Side-chain swaps in a nanobody against a YbaB/EbfC family protein

The target, a YbaB/EbfC family nucleoid-associated protein from Saccharopolyspora indica: MNADLPEMTDLLQRMQHQQAEIDRIRRDIDSSLVSGCSRDNEVTATVRGTGRFTEIAIDPEALRRYDARDIGEMVAEAANDALEQLAKTAEQRLTPVLGELG

The starting nanobody: QVQLVESGGGLVQAGDSLRLACAASGIVNRILDMGWFRQAPGKEREYIARINGRDGSTYYADSVKGRYTISRDNAKNTAYLQMNSLKPEDTANYYCAANRVVFTDTGPSDFDYWGQGTQVTVSS

Predicted starting complex, target first:
Amino acid sequence: MNADLPEMTDLLQRMQHQQAEIDRIRRDIDSSLVSGCSRDNEVTATVRGTGRFTEIAIDPEALRRYDARDIGEMVAEAANDALEQLAKTAEQRLTPVLGELG
Amino acid sequence: QVQLVESGGGLVQAGDSLRLACAASGIVNRILDMGWFRQAPGKEREYIARINGRDGSTYYADSVKGRYTISRDNAKNTAYLQMNSLKPEDTANYYCAANRVVFTDTGPSDFDYWGQGTQVTVSS
């Protein structure tokens, strides 16, 4: 171990700063709402950043045109889109902070 | 998938008012934060206003607070920026921005969708 004390102190401070930023970003994400939609934009799903869905909204016109199986597929599409968007958002927010480790 | 189209820019005189509109299409008229940025030639882009898609709460930069009002028509998926008491310093390209993620404190780096911009020129 060849690091001198000032260099170790500086490294620790940078690691503590990075951890604080990651924690802040995680809290912001956890409190967020993310929406996703079916390919025809007739069903929307809303998910909290924690992964809990809070709303499924269905266009009333879709309920007249499609049977229950079709609506179920559209709900799954919207839910998966919301989860994909949540994953992308988390990556976008965390990447700059993780890149500062280099 | 999301398209943002700004309108309402133009040439006005100092002290005039102008209303910009930003229409969002290609999105399932759901939760959407919408904001406005501006960029004068040779300057950095400035985050000037935002309206929260869930609760309608707003943010304004100090440079425009009290003179600009952001609002939203959810039925049209359109955000508006009412600009009053315009100054030559407000001359800029104005950009609409949006994101399908609604944070409590949406900041300038949180927007994923951008319009092409509309020019506002304020002469003295």
């Amino acid at each position: 171990m060849n690091a001198d004390l000032p260099e170790m102190t500086d490294l620790l401070q940078r690691m503590q700063h990075q951890q604080a930023e990651i924690d802040r970003i995680r809290r912001d994400i956890d409190s967020s709402l993310v929406s996703g939609c079916s390919r025809d934009n007739e069903v929307t799903a809303t998910v909290r950043g924690t992964g809990r869905f809070t709303e499924i909204a269905i266009d009333p016109e879709a309920l007249r045109r499609y049977d229950a199986r079709d609506i179920g597929e559209m709900v799954a599409e919207a839910a998966n889109d919301a989860l994909e968007q949540l994953a992308k958002t988390a990556e976008q927010r965390l990447t700059p902070v993780l890149g500062e480790l280099g | 998938q999301v398209q943002l189209v700004e309108s309402g820019g133009g040439l006005v005189q100092a002290g005039d008012s102008l209303r910009l509109a930003c229409a969002a299409s290609g999105i399932v008229n759901r939760i959407l934060d919408m904001g406005w940025f501006r960029q004068a030639p040779g300057k950095e882009r400035e985050y000037i206003a935002r309206i929260n898609g869930r609760d309608g709460s707003t943010y304004y930069a100090d440079s425009v607070k009290g003179r600009y009002t952001i609002s939203r028509d959810n039925a049209k998926n359109t955000a508006y920026l009412q600009m009053n008491s315009l100054k030559p310093e407000d001359t800029a390209n104005y950009y609409c921005a949006a994101n399908r993620v609604v944070f409590t404190d949406t900041g300038p780096s949180d927007f994923d969708y951008w319009g092409q911009g509309t020019q506002v020129t304020v002469s003295s």

The site centers on the target's strand from L33 to C37, flanked by helices bearing D28 and I29 and the stretch from D81 to R93. Numbering is sequential along each chain, not by an antibody scheme. All structures and changes in binding here are computed, not measured. Each mutant is compared with the parent, the best design so far.

1. The swaps are R to L at position 30 in CDR1, and T to E at 104 and P to E at 108 in CDR3. R30 grazes the target's T44, T104 grazes its S31, and P108 has no steady contact. Together they are predicted to tighten binding greatly, and this mutant becomes the parent. L30 packs on the target's S35 and G36, and E104 on its S31. The binder's I31 gains a backbone hydrogen bond to S35, though its D110 loses a salt bridge to R93. A closer fit along the strand may explain the gain.

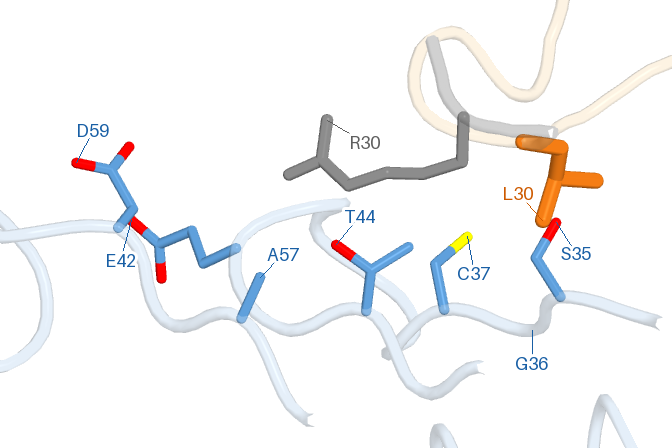
R to L at position 30 near target S35, G36 and T44, with the old side chain gray, the new one orange and target residues blue. Here and below, any dashes link polar atoms that lie close in one sampled model; only those that persist from model to model count as bonds in the text.

2. This mutant takes G to Y at position 26, I to L at 31, V to N at 102 and Y to A at 113. G26 brushes the target's N41, while the other three hydrogen-bond to its S35, L33 and Q85, respectively. Predicted affinity comes out far behind the parent's. No reliable pose emerges, so the cause stays open.

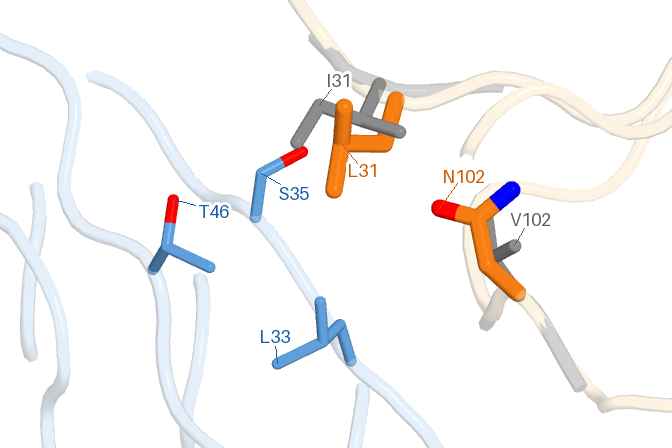
I to L at position 31 and V to N at 102, with target L33, S35 and T46.

3. In CDR3 come V to T at position 101 and F to L at 103. V101 packs on the target's V34 and T89, and F103 on its D28, I29, S32 and R93. The modelled interface is much worse than the parent's. T101 keeps its packing and adds a hydrogen bond to T89, but L103 makes only glancing contacts. Leucine probably cannot fill the space the ring occupies.

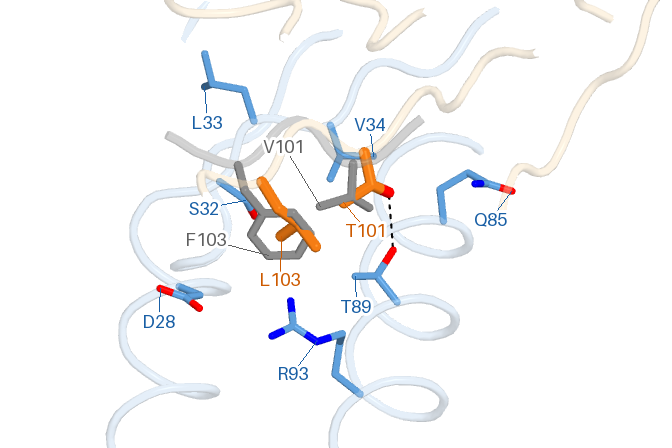
V to T at position 101 and F to L at 103, with target D28, V34, T89 and R93.

4. The swaps are R to W at position 54 in CDR2, R to H at 100, V to S at 101 and V to M at 102. R54 touches the target's S31 and L33. R100 bonds to its S35 backbone, forms a salt bridge with D81 and packs on Q85, while V101 and V102 lie along the strand. Introducing all four sharply lowers predicted affinity. The pose is uncertain, but histidine, shorter and mostly neutral, is unlikely to replace that salt bridge.

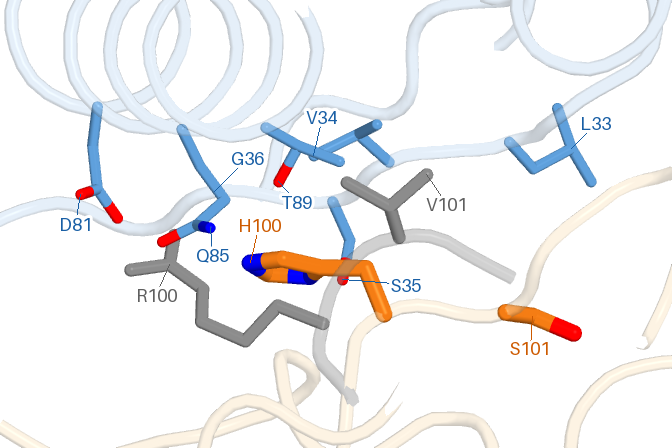
R to H at position 100 and V to S at 101, laid onto the parent's pose, with target V34, S35 and D81.

5. Here the swaps are L to K at position 30, R to G at 100 and V to Y at 102. The old residues all touch the target's strand, and R100 also reaches its D81. This mutant is predicted to be a far weaker binder than the parent. It has no dependable pose, perhaps because three strand contacts are disturbed at once.

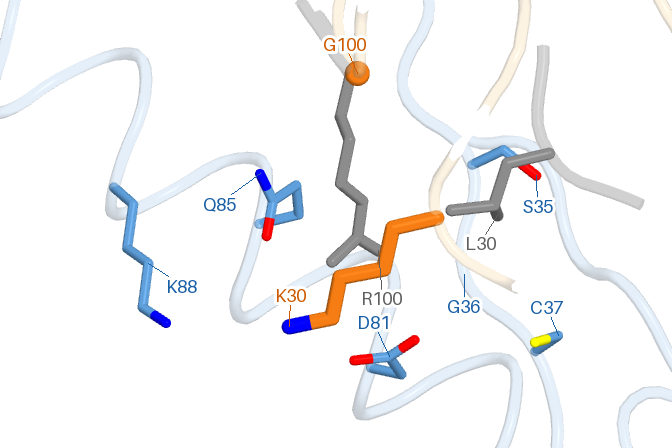
R to G at position 100 and L to K at 30, with target S35, G36 and D81.

6. CDR3 receives N to G at position 99, F to L at 103 and E to D at 104. N99 has no steady contact, F103 lies between the target's helices, and E104 rests on its S31. These swaps loosen predicted binding severely. No trustworthy pose is found, although losing the ring is again a plausible cause.

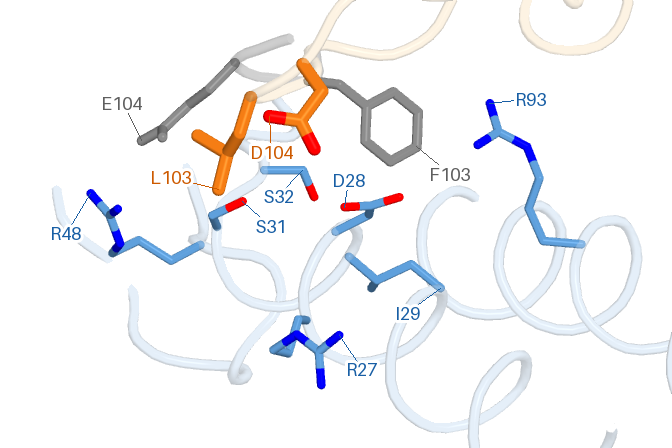
F to L at position 103 and E to D at 104, laid onto the parent's pose, with target D28, S31 and R93.

7. The swaps are N to T at position 29, L to E at 30 and V to T at 101. N29 skims the target's T44, L30 covers its S35 and G36, and V101 meets V34 and T89. Computed affinity falls behind the parent's. T101 again hydrogen-bonds to T89, but T29 and E30 make no lasting contact. A carboxylate, costly to strip of water, probably suits the leucine's patch poorly.

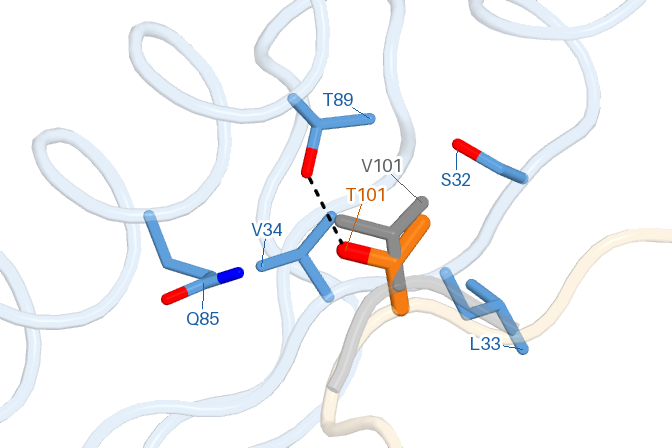
V to T at position 101, with target V34 and T89.

8. This mutant carries R to I at position 100, V to Y at 101 and Y to I at 113. R100 pairs with the target's D81, V101 packs on its V34 and T89, and Y113 bonds to Q85. The predicted interface is far poorer than the parent's. No clear pose results, but isoleucine can make neither polar side-chain contact, and tyrosine may crowd position 101.

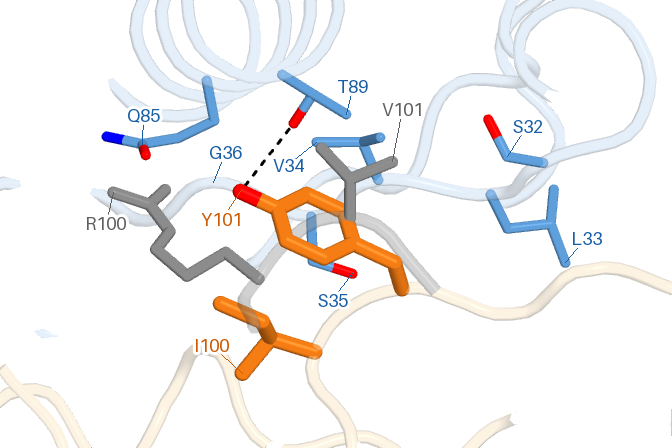
V to Y at position 101 and R to I at 100, with target V34, S35 and Q85.

9. The swaps are R to M at position 100 and Y to W at 113. Both old residues touch the target's Q85, and R100 also holds its S35 and D81. Introducing the pair lowers predicted affinity. The pose shifts and W113 loses contact. M100 still meets S35 and Q85 but cannot form the salt bridge, suggesting that a long side chain alone is not enough.

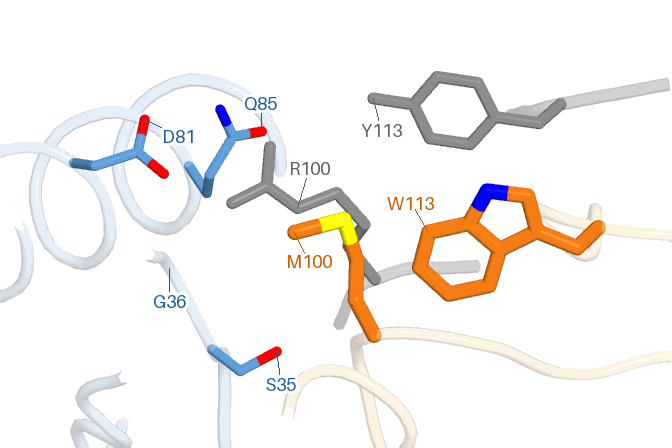
R to M at position 100 and Y to W at 113, with target S35, D81 and Q85.

10. Next come L to R at position 30, N to A at 99, R to I at 100 and F to L at 103. N99 has no steady partner, while L30, R100 and F103 engage the target's strand, D81 and helices, respectively. The mutant is modelled as a weaker binder than the parent. In a shifted pose, R30 takes over the D81 salt bridge, I100 only skims the strand, and L103 packs on D28 alone. The replacement bridge apparently cannot offset the lost packing.

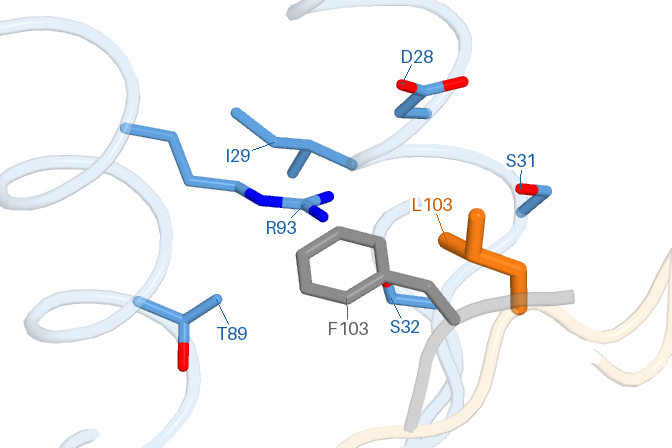
F to L at position 103, with target D28, I29, S32 and R93.

11. The swaps, all in CDR3, are V to T at position 101, T to M at 106, S to R at 109 and F to Y at 111. Only V101 has steady contacts, with the target's V34 and T89. Predicted binding tightens, making this the new parent. T101 packs on V34, and the other three stay off the target. In CDR1, L30 takes over I31's backbone bond to the target's S35 and adds packing on C37, while N29 settles on T44. The swapped residues' own contacts do not explain the gain.

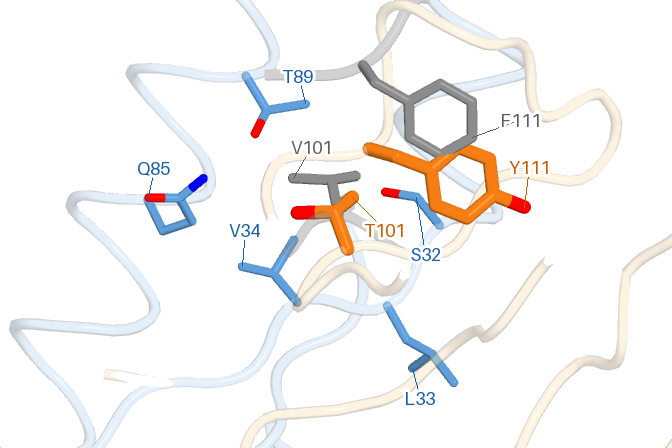
V to T at position 101 and F to Y at 111, with target V34 and T89.

12. The swaps are G to L at position 53 and G to F at 107, where neither glycine steadily touches the target. Predicted affinity comes out ahead, and both are carried forward. L53 makes no contact, but F107 packs on the target's R93, which also gains a backbone hydrogen bond with the binder's D105. Aromatic rings pack well against arginine, so F107 is the likelier contributor, though it is not tested alone.

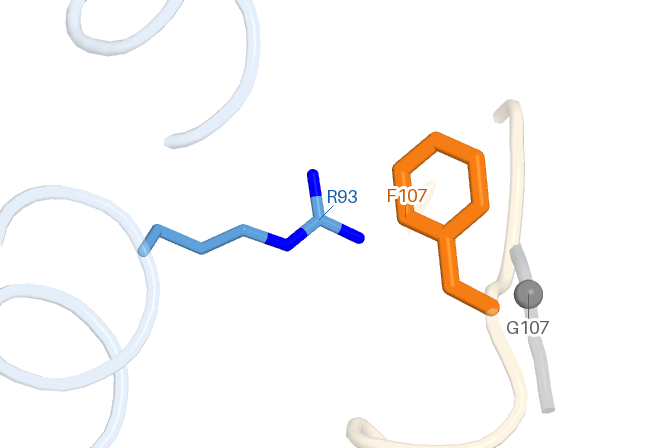
G to F at position 107, with target R93.

13. This mutant has N to G at position 29 and D to G at 112. N29 packs on the target's T44, and D112 grazes its Q85. The computed interface is about equal to the parent's, so the parent stays. Neither glycine makes a firm contact, but the binder's I27 moves onto T44, possibly compensating.

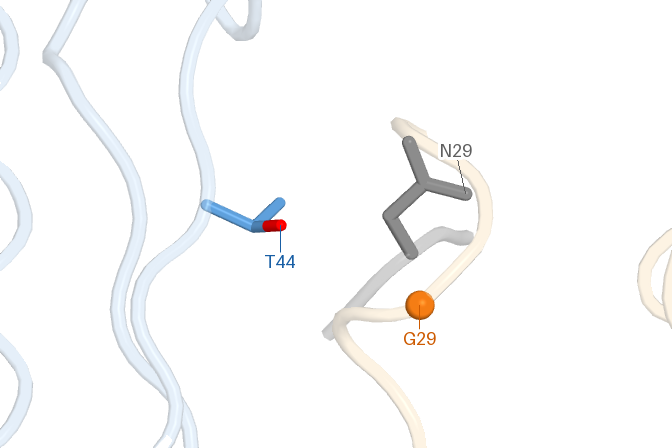
N to G at position 29, with target T44.

14. The swaps are L to I at position 30, L to E at 32, R to K at 109 and D to L at 110. The two leucines cover the target's L33 through C37. R109 sits near its R93, with which D110 now forms a salt bridge again. Introducing these swaps greatly lowers predicted affinity. I30 still packs but lacks the backbone bond, E32 gives up L33 and V34 while bonding to S35, K109 is out of contact, and L110 loses the bridge. Lost hydrophobic cover and charge pairing probably both matter.

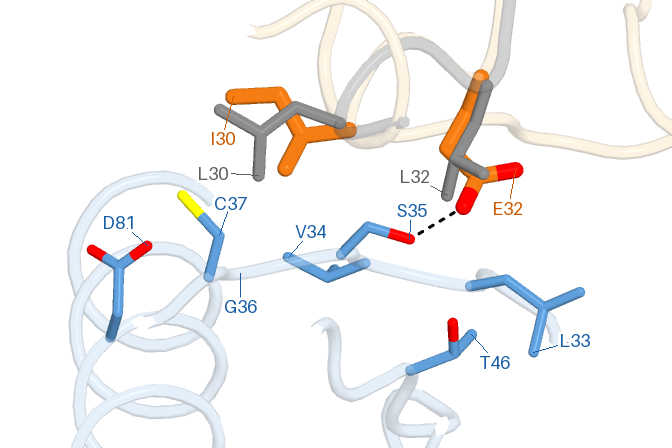
L to I at position 30 and L to E at 32, with target L33 through C37.

15. Here come N to F at position 29, L to I at 30, V to T at 102 and F to V at 107. The old residues touch the target's T44, S35 through C37, L33 and R93, respectively. The mutant is predicted to bind more weakly than the parent. The pose shifts, I30 leaves the strand, and F29 and V107 lose contact. T102 keeps the backbone bond to L33 without the packing. Isoleucine's branch near the backbone may fit position 30 poorly.

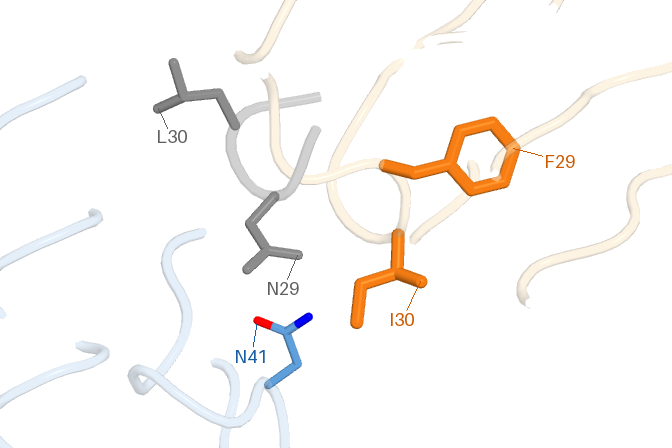
L to I at position 30 and N to F at 29, with the old binder laid onto the new pose, beside target N41.

16. The swaps are V to T at position 28, N to A at 99 and T back to V at 101. Only T101 has steady contacts, packing on the target's V34 and T89 and hydrogen-bonding to T89. They tighten predicted binding and are carried forward. V101 packs on V34 and Q85, T28 and A99 stay off the target, and the binder's E104 gains a backbone hydrogen bond with the target's D28. The threonine's hydroxyl seems dispensable, but no single swap can be credited.

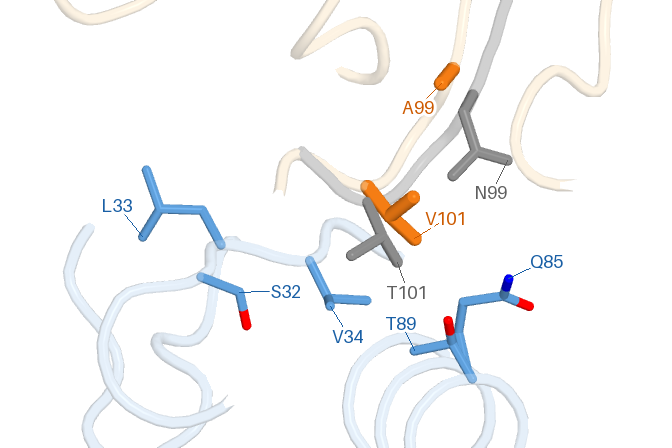
T to V at position 101 and N to A at 99, with target V34, Q85 and T89.

17. The swaps are R to N at position 54, F to N at 103 and D to W at 110. R54 packs on the target's L33 and pairs with its E55, F103 spans both helices, and D110 pairs with R93. Predicted affinity comes out behind the parent's. N54 keeps only L33, and N103 only S32. W110 packs on T89, Q92 and R93, but this apparently cannot repay two salt bridges and the ring.

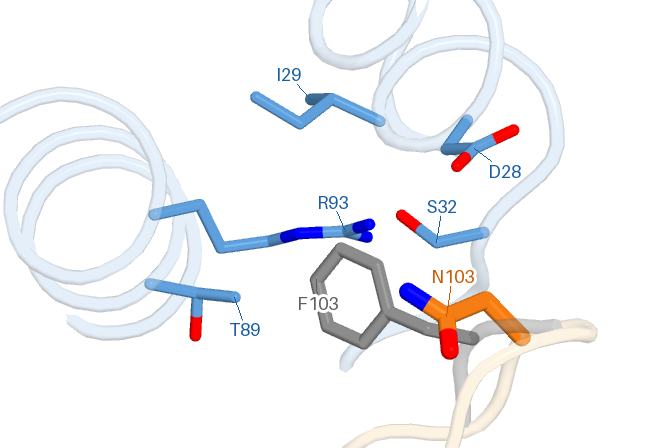
F to N at position 103, with target D28, I29, S32, T89 and R93.

The best design overall is mutant 16, predicted to bind far better than the start: QVQLVESGGGLVQAGDSLRLACAASGITNLILDMGWFRQAPGKEREYIARINLRDGSTYYADSVKGRYTISRDNAKNTAYLQMNSLKPEDTANYYCAAARVVFEDMFERDYDYWGQGTQVTVSS

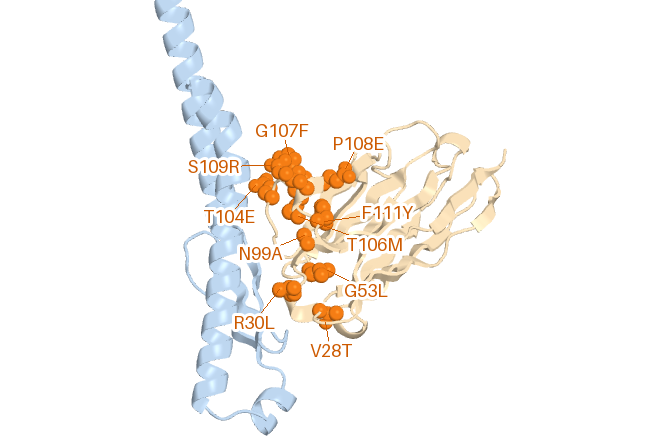
The final complex, with the target pale blue, the binder pale orange and side chains that differ from the start as orange spheres.

The predictions favor a binder that follows the target's strand, with backbone hydrogen bonds from positions 30, 100 and 102 and hydrophobic cover from L30, L32 and V102. Position 101 accepts a small branched side chain, V or T. R100 supplies a long, positive side chain for the target's D81 and Q85, and F103 a ring between the helices. Around the edge, the favored design sets F107 and D110 against the target's R93, and R54 against its L33 and E55.

The predictions argue against charges at positions 30 and 32, isoleucine at 30, loss of the arginine at 100, and smaller side chains at 103. Since every mutant combines several swaps, these preferences are inferences, firmest at 30, 100 and 103, where they recur.